# Mutations in a minibinder against a MIP18 family-like domain

The target was a eukaryotic MIP18 family-like domain-containing protein.

Target sequence: MELSNPSPEVFERKDTTKRARTRQELGEDVRDAIDALEIFEHVRDVTDPEHPYTLEQLKVVSEDAITVKDKEGIVSVQFTPTVQHCSMATLIGLSLSVKLMQTLPSRFKVDIAVAPGSHTAEAAVNKQLCDKERIAAALENPSLSEMVNNCLKSSYR

Starting minibinder: PSLEERIEETERRIFEAMRKMSKREFLRRTVEALRKNGLNDDIVRMMRRLMKETFDAKSPEEFVEAIKEQGRRLPSEVFLEMLRRILRELRQ

Folding the sequences together gives this model.
């Protein structure tokens, strides 16, 4: 199978431990709101379907492209494929959607989209990712579901 | 027993230990158990939130159902291992 980007640029994982742990020192009565850092930490270790690197290492996901409206229960993640013609963009979006549905409270609506201008089929990919029924229908395909699970399995550390 | 049955039994045992301690101590031990085993902070934070939101359950059955109702579900083998680490910490 021919790779969309056979030689991607690879970046180092940022150390966010101190920032992440500041929230865990809150008392038991303090609202434990979800923020962009927590979302980033859920998705950063998802692996790319074509390369042995995480989505953070490929700059496919970044904290700056995450928006959280905790009170409204809305999470938005924009991702940037490594090349505009990436054939696996939908699979990346599905993997992000599944991971966040597994880890976030059920009150959250998760909106996954390709970053504007980053993909030649932007509208088509975003249409496939725009609602829960389309995502669930895609995952009824056992082959596609297995590919998603493979992207996620190392992220459960 | 099936994987789901093992998850529920572990949850019931966590409940039995949990009701013997304060919410603060339960959450502290939950975090400690997961951090000792090198889990990333996102998993630790997620599990703490789940345990916090289900602490007020009045019976083992209610606790098990509250966890299901939160809609938070990692793959079953992963979730079971996290629950087992928590249970070990609660016992000492």
């Amino acid at each position: 199978m021919e790779l969309s980007n056979p030689s991607p640029e690879v970046f180092e994982r940022k150390d966010t431990t101190k920032r992440a742990r500041t929230r865990q020192e809150l008392g038991e009565d303090v609202r434990d709101a979800i923020d962009a850092l927590e979302i980033f930490e859920h998705v950063r270790d998802v692996t790319d379907p074509e390369h042995p690197y995480t989505l953070e290492q490929l700059k496919v996901v970044s904290e700056d492209a995450i928006t959280v409206k905790d009170k409204e229960g809305i999470v938005s993640v924009q991702f940037t494929p490594t090349v505009q013609h990436c054939s696996m963009a939908t699979l990346i979006g599905l993997s992000l959607s599944v991971k966040l549905m597994q880890t976030l409270p059920s009150r959250f609506k998760v909106d996954i989209a390709v970053a504007p201008g980053s993909h030649t089929a932007e509208a088509a990919v975003n249409k496939q990712l725009c609602d829960k029924e389309r995502i669930a229908a895609a995952l009824e395909n056992p082959s596609l579901s297995e590919m998603v699970n493979n992207c996620l399995k190392s992220s459960y550390r | 027993p099936s994987l789901e049955e093992r998850i529920e039994e572990t949850e019931r045992r966590i409940f039995e230990a949990m009701r013997k301690m304060s919410k603060r101590e339960f959450l502290r031990r939950t975090v400690e158990a997961l951090r000792k085993n090198g889990l990333n902070d996102d998993i630790v934070r997620m599990m703490r939130r789940l345990m916090k939101e289900t602490f007020d359950a009045k019976s083992p059955e209610e606790f098990v159902e509250a966890i299901k109702e939160q809609g938070r579900r990692l793959p079953s083998e992963v979730f079971l291992e996290m629950l087992r680490r928590i249970l070990r910490e609660l016992r000492q």

Every structure and every statement about binding here came from a computed prediction of the interface, and none from measurement.

## Step 1: D42A/R85A

Two charged binder residues became alanine. D42, in helix 3, had rested against target E41 and H42 and hydrogen-bonded to the histidine, while R85, in helix 5, had no lasting contact with the target.

The double mutant outperformed the starting design in silico and became the reference. A42 lost the hydrogen bond but still lay against both residues, and binder I43 now met target Y156. Removing a carboxylate beside the target's E41 probably relieved repulsion, although neither mutation was tested alone.

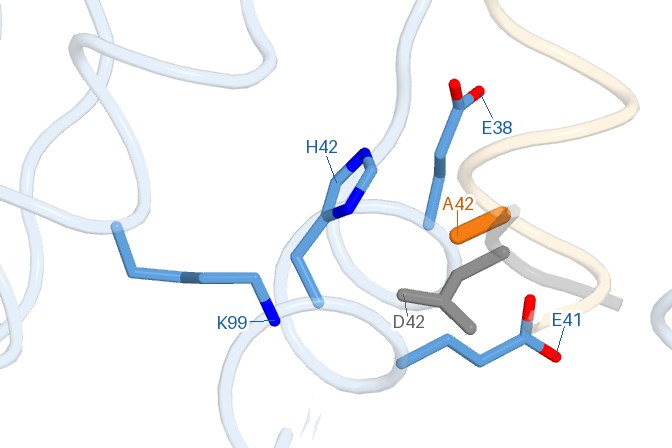
D42A beside target E38, E41, H42 and K99, with the old side chain gray, the new one orange and target residues blue. Throughout, dashed lines are the polar contacts of just the one model drawn; the text follows the consensus of the predictions, so the two can differ.

## Step 2: R49V

Valine replaced R49 in binder helix 3. The arginine had formed salt bridges with target D32 and E38, hydrogen-bonded to the D32 backbone and leaned on I34.

Computed binding went down, and the mutation was dropped. V49 only grazed D32, presumably because a short, nonpolar side chain could neither reach far into this acidic patch nor complement its charge.

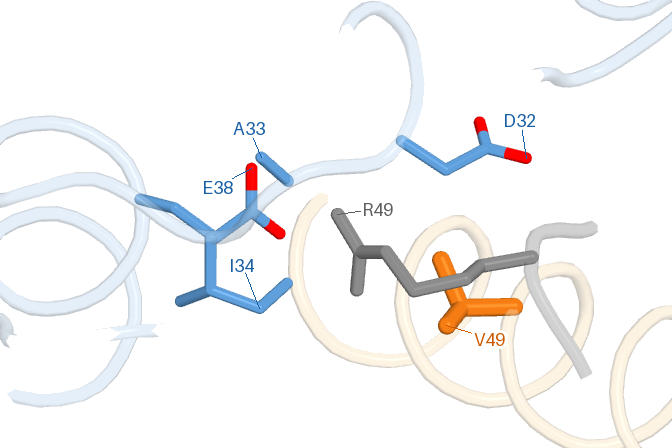
R49V with target D32, A33, I34 and E38.

## Step 3: R45W

Binder R45, one helical turn earlier, became tryptophan. It had paired with target D35 and E38 and touched Q24, but also lay near the positive R23.

The prediction was essentially unchanged, so the reference stood. W45 spread over target A20, R23, Q24 and E38, and the salt bridge to target D32 passed from binder R49 to R48. Broader packing and less repulsion may have offset the lost ion pairs.

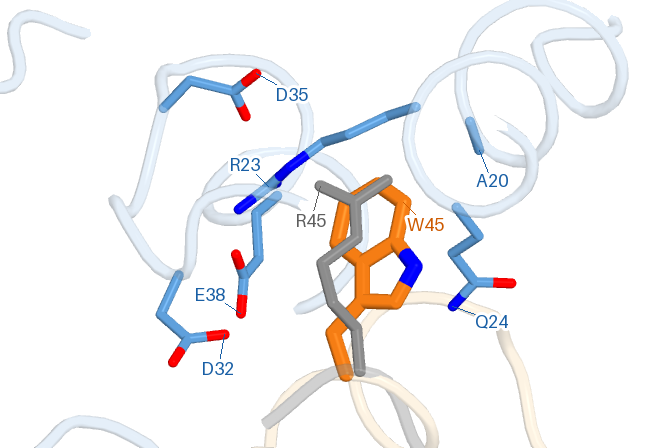
R45W among target A20, R23, Q24, D32, D35 and E38.

## Step 4: A42Q

Glutamine was placed at binder position 42, where alanine sat against target E41 and H42.

The variant came out level with the reference and was not kept. Q42 retained both contacts and added a hydrogen bond to the E41 backbone. That two neutral residues of different length fared alike suggested that avoiding negative charge mattered more here than gaining a hydrogen bond.

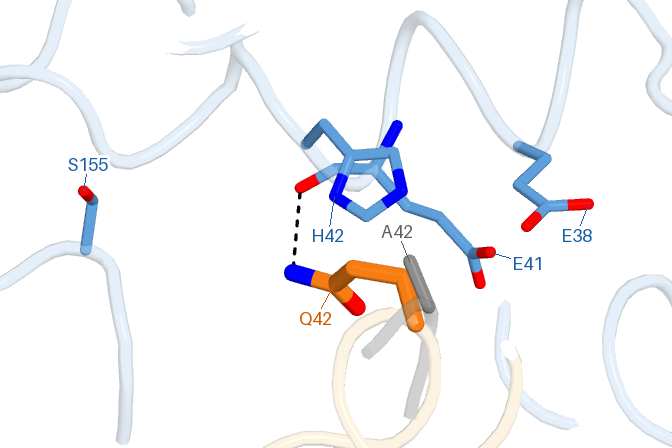
A42Q with target E38, E41, H42 and S155.

## Step 5: N40I/R45Q

N40, in the binder loop before helix 3, became isoleucine, and R45 became glutamine. N40 had shared a backbone hydrogen bond with target Y156 and rested on R157; R45 had paired with target D35 and E38.

The calculation strongly disfavored the pair, which was discarded. The binder could not be placed reliably, leaving no contacts to interpret. A β-branched isoleucine may have strained a loop conformation suited to asparagine, but this step could not separate the mutations.

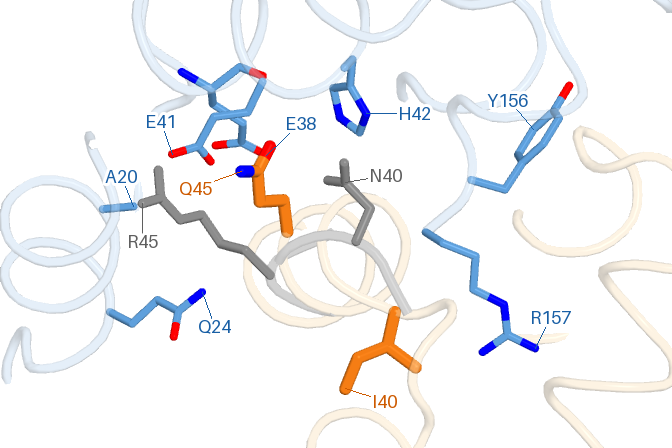
N40I/R45Q laid onto the reference pose, near target Q24, E38, Y156 and R157.

## Step 6: I43K/R73E

This step put lysine at I43 in binder helix 3 and glutamate at R73 in helix 4. I43 had touched target Y156, while R73 had lain along target Q102 and S106 and hydrogen-bonded to the L104 backbone.

The variant was predicted to bind more weakly and was set aside. K43 still met Y156 and bonded to the backbone of target S155 and R157, but approached the target's K99. E73 merely brushed target M101 and Q102. Repulsion between the lysines, the lost arginine contacts or both could have been responsible.

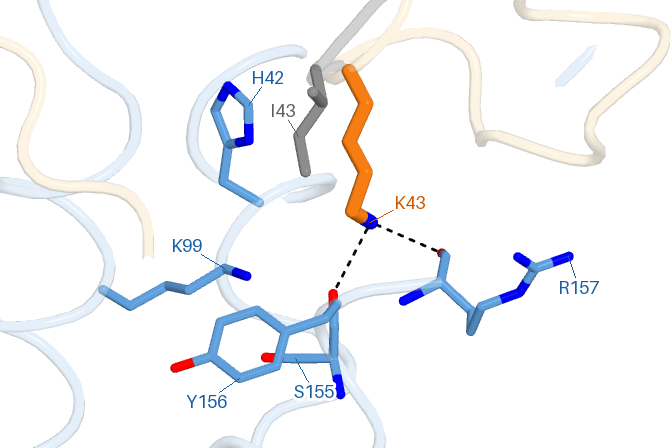
I43K with target H42, K99, S155, Y156 and R157.

## Step 7: D41Y/P75W

Aromatic residues replaced binder D41, in helix 3, and P75, in the loop after helix 4. D41 had made a salt bridge with target R21 and a backbone hydrogen bond to Q24; P75 had rested on target Y156.

The pair came out behind in the prediction and was not retained. Y41 contacted target A20, Q24 and E41 without an ion pair, and W75 left Y156 for a glancing contact with target Q102. Either loss might have outweighed the new packing.

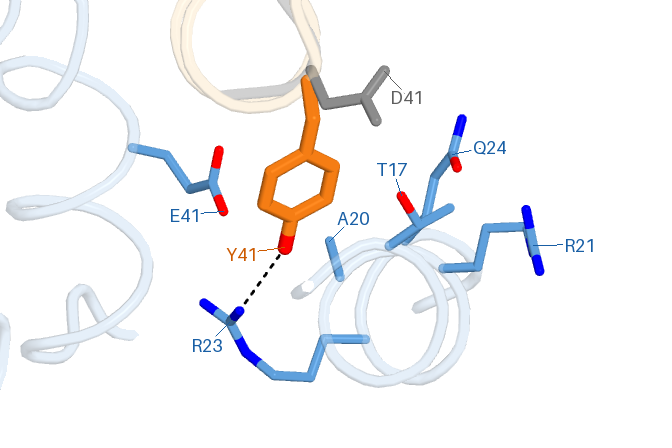
D41Y among target T17, A20, R21, R23, Q24 and E41.

## Step 8: R45T/R49Y

Two arginines of binder helix 3 gave way to threonine and tyrosine. Between them, R45 and R49 had formed salt bridges with target D32, D35 and E38.

Computed binding fell sharply, and both arginines were kept. No dependable arrangement of the complex emerged. Neutralizing the two positions together probably left the target's acidic patch without its main countercharges.

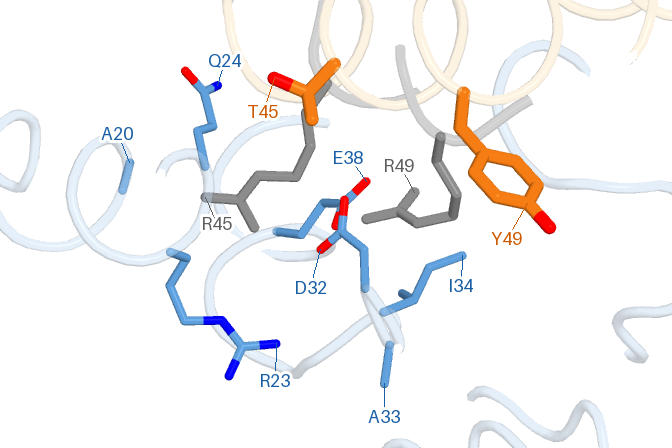
R45T/R49Y laid onto the reference pose, near target R23, Q24, D32, I34 and E38.

## Step 9: G38E/L74T

Two binder loops were mutated together. G38, at the fringe of target R157, became glutamate, and L74, which lay against target Q102, became threonine.

This variant underperformed by a wide margin in silico and was dropped. Its placement was too uncertain for contacts to explain the result. One loop may have needed the backbone freedom of glycine, or the other the nonpolar bulk of leucine.

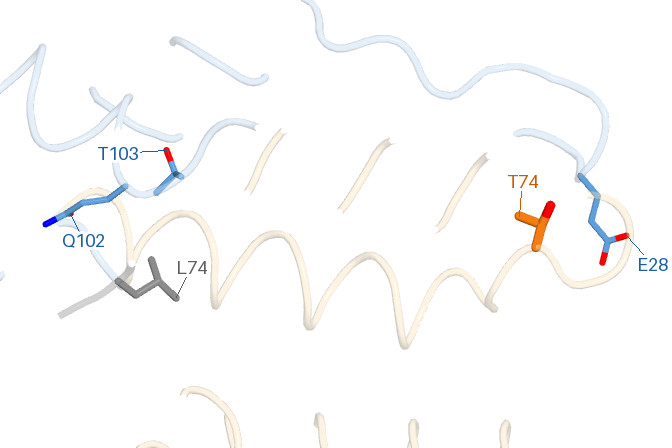
L74T laid onto the reference pose, with target E28, Q102 and T103.

## Step 10: M46F

Phenylalanine replaced M46, a residue of binder helix 3 that pressed against target T103.

The calculation showed no clear preference, and methionine stayed. F46 met the same threonine, while on the target's Y156 binder L74 took over from I43. Hydrogen bonds to target Q24 and D32 were lost. The site appeared to accept a larger hydrophobic group without rewarding it.

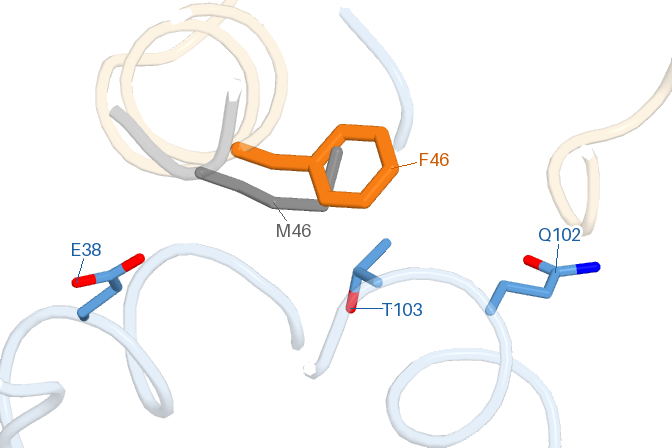
M46F with target E38, Q102 and T103.

## Step 11: N40L/R73F

Binder N40 became leucine and R73 phenylalanine. The asparagine had engaged target Y156 and R157, and the arginine target Q102, S106 and the L104 backbone.

The pair was predicted to bind far more weakly and was rejected. No trustworthy geometry was obtained. Both new side chains lacked hydrogen-bonding groups, so either could have been at fault, although the resemblance to step 5 cast suspicion on a hydrophobic residue at position 40.

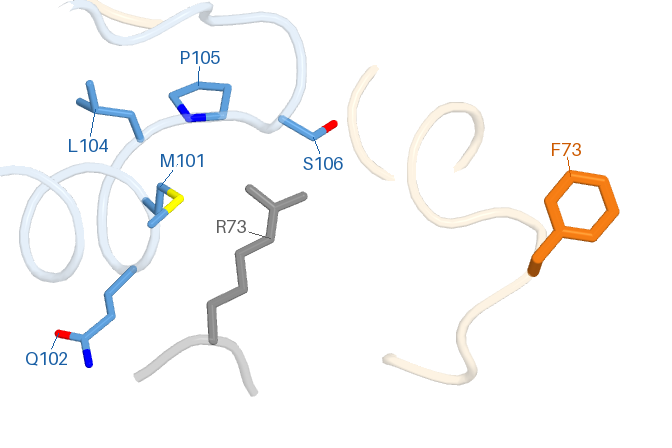
R73F laid onto the reference pose, with target M101, Q102, L104, P105 and S106.

## Step 12: M46N

Binder M46, the neighbor of target T103, was next changed to the shorter, polar asparagine.

The mutation was disfavored by the calculation, leaving the reference as it was. N46 exchanged packing against T103 for a hydrogen bond to its backbone. Since phenylalanine had been tolerated, the position seemed to call for nonpolar bulk, and the new bond may not have repaid the cost of desolvating an amide.

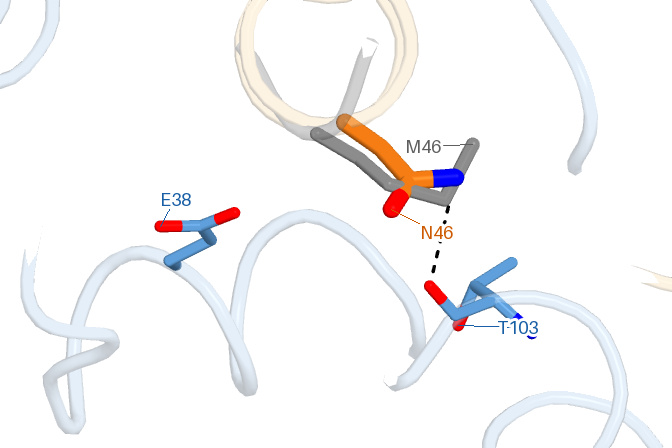
M46N with target E38 and T103.

## Step 13: A42V/R49Y

Valine and tyrosine were introduced into binder helix 3. A42 had touched target E41 and H42, and R49 had bridged target D32 and E38.

The variant came out far behind in the prediction and was discarded. The binder shifted: V42 now met target T103, while Y49 lay against target I34, E38 and P105 and hydrogen-bonded to E38. Binder D41 also lost its salt bridge to target R21. The missing charge at 49 probably contributed, as in step 2, and a branched residue at 42 may have added to the damage.

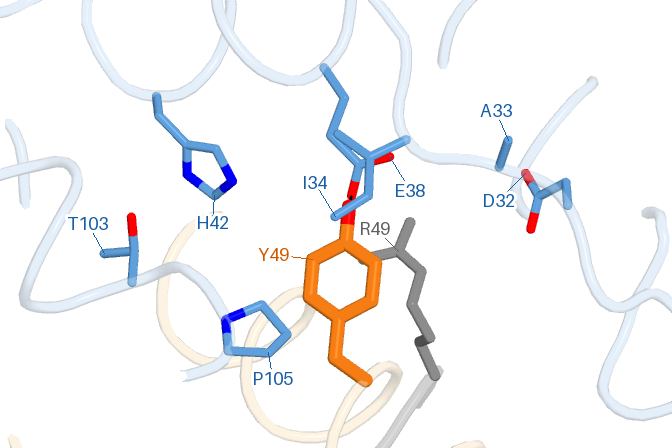
R49Y among target D32, I34, E38, H42, T103 and P105.

## Step 14: L39Y

Tyrosine replaced L39 in the loop between binder helices 2 and 3. The leucine had made only marginal contact with target Y156 and R157.

Computed binding went up, and this variant, still carrying D42A/R85A, became the reference. Y39 settled against R157, and binder N40 gained hydrogen bonds to the R157 backbone, although I43 left target Y156. The ring likely gave the arginine a broader surface to lie on, holding the target's chain end against the loop.

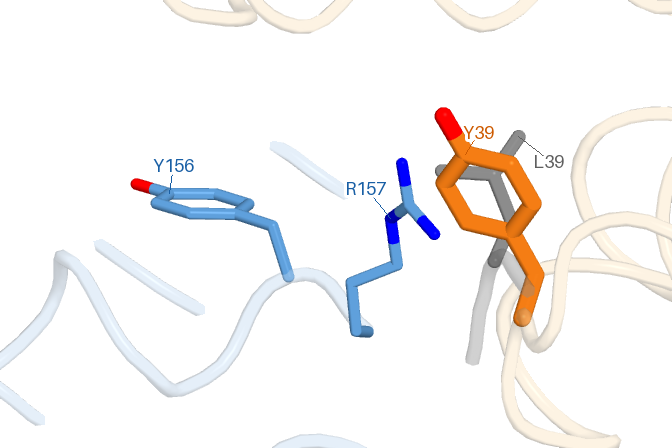
L39Y with target Y156 and R157.

## Step 15: K23L/R73K

K23, in binder helix 2, became leucine, and R73 became lysine. K23 had only skimmed target E28, whereas R73 had touched target Q102 and bonded to the backbone of M101 and L104.

Predicted binding held about steady, and neither mutation was kept. L23 had no persistent partner, and K73 scarcely reached M101 and Q102. The contacts did not explain why losing those hydrogen bonds cost so little; the retained positive charge may have sufficed.

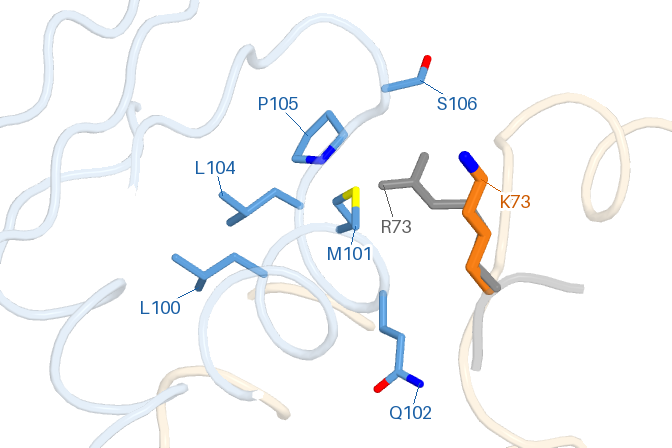
R73K with the target segment from L100 to S106, including M101, Q102 and L104.

## Step 16: V78F

V78, in binder helix 5, lay against target Y156 and was enlarged to phenylalanine.

The variant roughly matched the reference in silico, so valine remained. F78 still met Y156. Binder K23 gained a salt bridge to target D29, but binder N37 and E81 lost their polar links to target R157. These changes may have cancelled out.

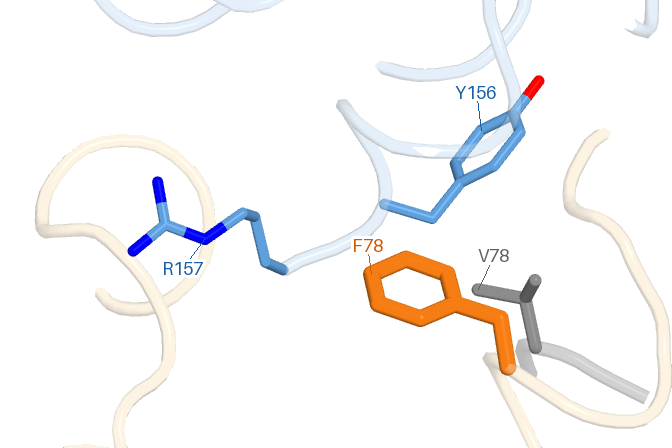
V78F with target Y156 and R157.

## Step 17: K52I

Isoleucine replaced K52 in binder helix 3. The lysine had rested on target E28 and hydrogen-bonded to its backbone.

Computed binding hardly moved, and the reference was retained. I52 made no regular contact with the target. The lysine's interaction was probably peripheral, in a place where water could satisfy the backbone equally well.

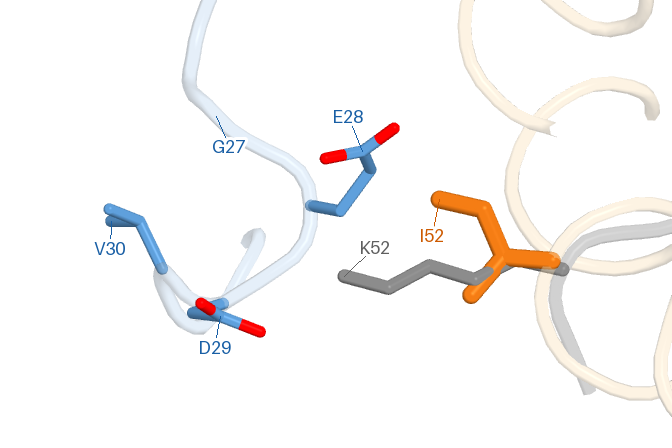
K52I with target G27, E28, D29 and V30.

## Step 18: N37Y/R45Q

N37, in binder helix 2, became tyrosine, and R45 became glutamine. The N37 backbone had hydrogen-bonded to target R157; R45 had touched target R23 and Q24 and paired with E38.

The pair was neither favored nor disfavored by the calculation and was not adopted. Y37 preserved the backbone bond, while Q45 kept only Q24. As with tryptophan, relief from the nearby R23 may have balanced the lost salt bridge. This also pointed to N40I as the likelier cause in step 5, though the reference had since changed.

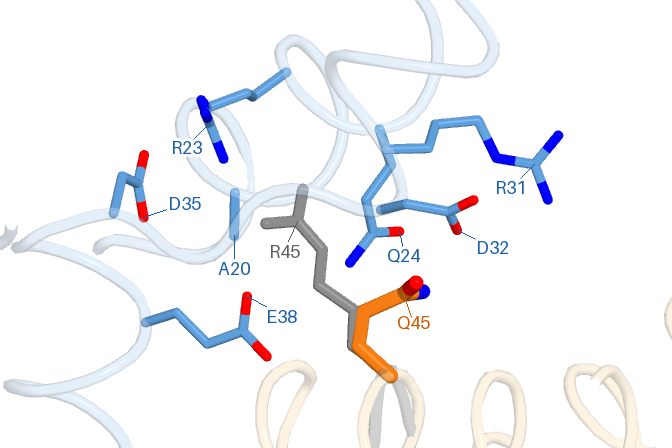
R45Q among target A20, R23, Q24, D32, D35 and E38.

## The resulting design: L39Y/D42A/R85A

The best design was the reference established in step 14. It had a confidently modelled interface and was predicted to bind much more tightly than the starting minibinder.

Final sequence: PSLEERIEETERRIFEAMRKMSKREFLRRTVEALRKNGYNDAIVRMMRRLMKETFDAKSPEEFVEAIKEQGRRLPSEVFLEMLRAILRELRQ

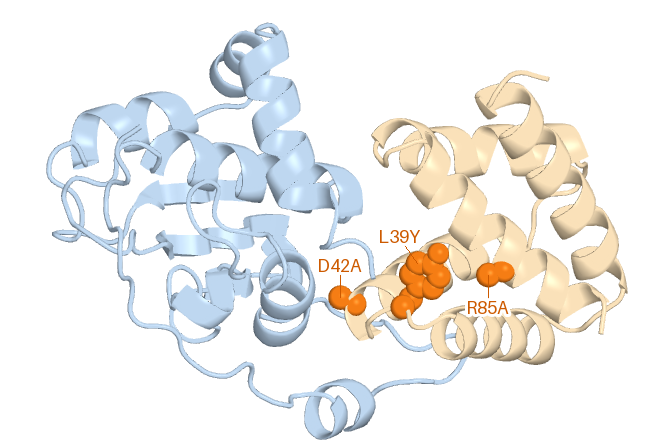
The whole final complex, with the target pale blue, the binder pale orange and the side chains of L39Y/D42A/R85A as orange spheres.

## What the predictions favor against this target

In binder helix 3, the predictions favored matching the target's local charge. Position 49 called for a long cationic side chain to reach target D32 and E38, and position 46 for a sizeable hydrophobic one against target T103. Neutral alanine or glutamine suited position 42, beside target E41. An acid at binder position 41, facing target R21, also looked useful, though it was never changed alone.

At the target's chain end, the calculation preferred tyrosine at binder position 39 against R157, with N40 supplying hydrogen bonds to the target backbone. Binder L74, P75 and V78 provided a nonpolar surface for target Y156. Binder positions 23, 37, 45, 52 and 78 tolerated substitution without gain, as did 73 when it stayed positive.

The clearest things to avoid were losing the arginine at 49 and placing a small polar residue at 46. On the weaker evidence of paired mutations, the predictions also argued against hydrophobic residues at 40, against I43K/R73E and D41Y/P75W, and against replacing loop residues G38 and L74 together.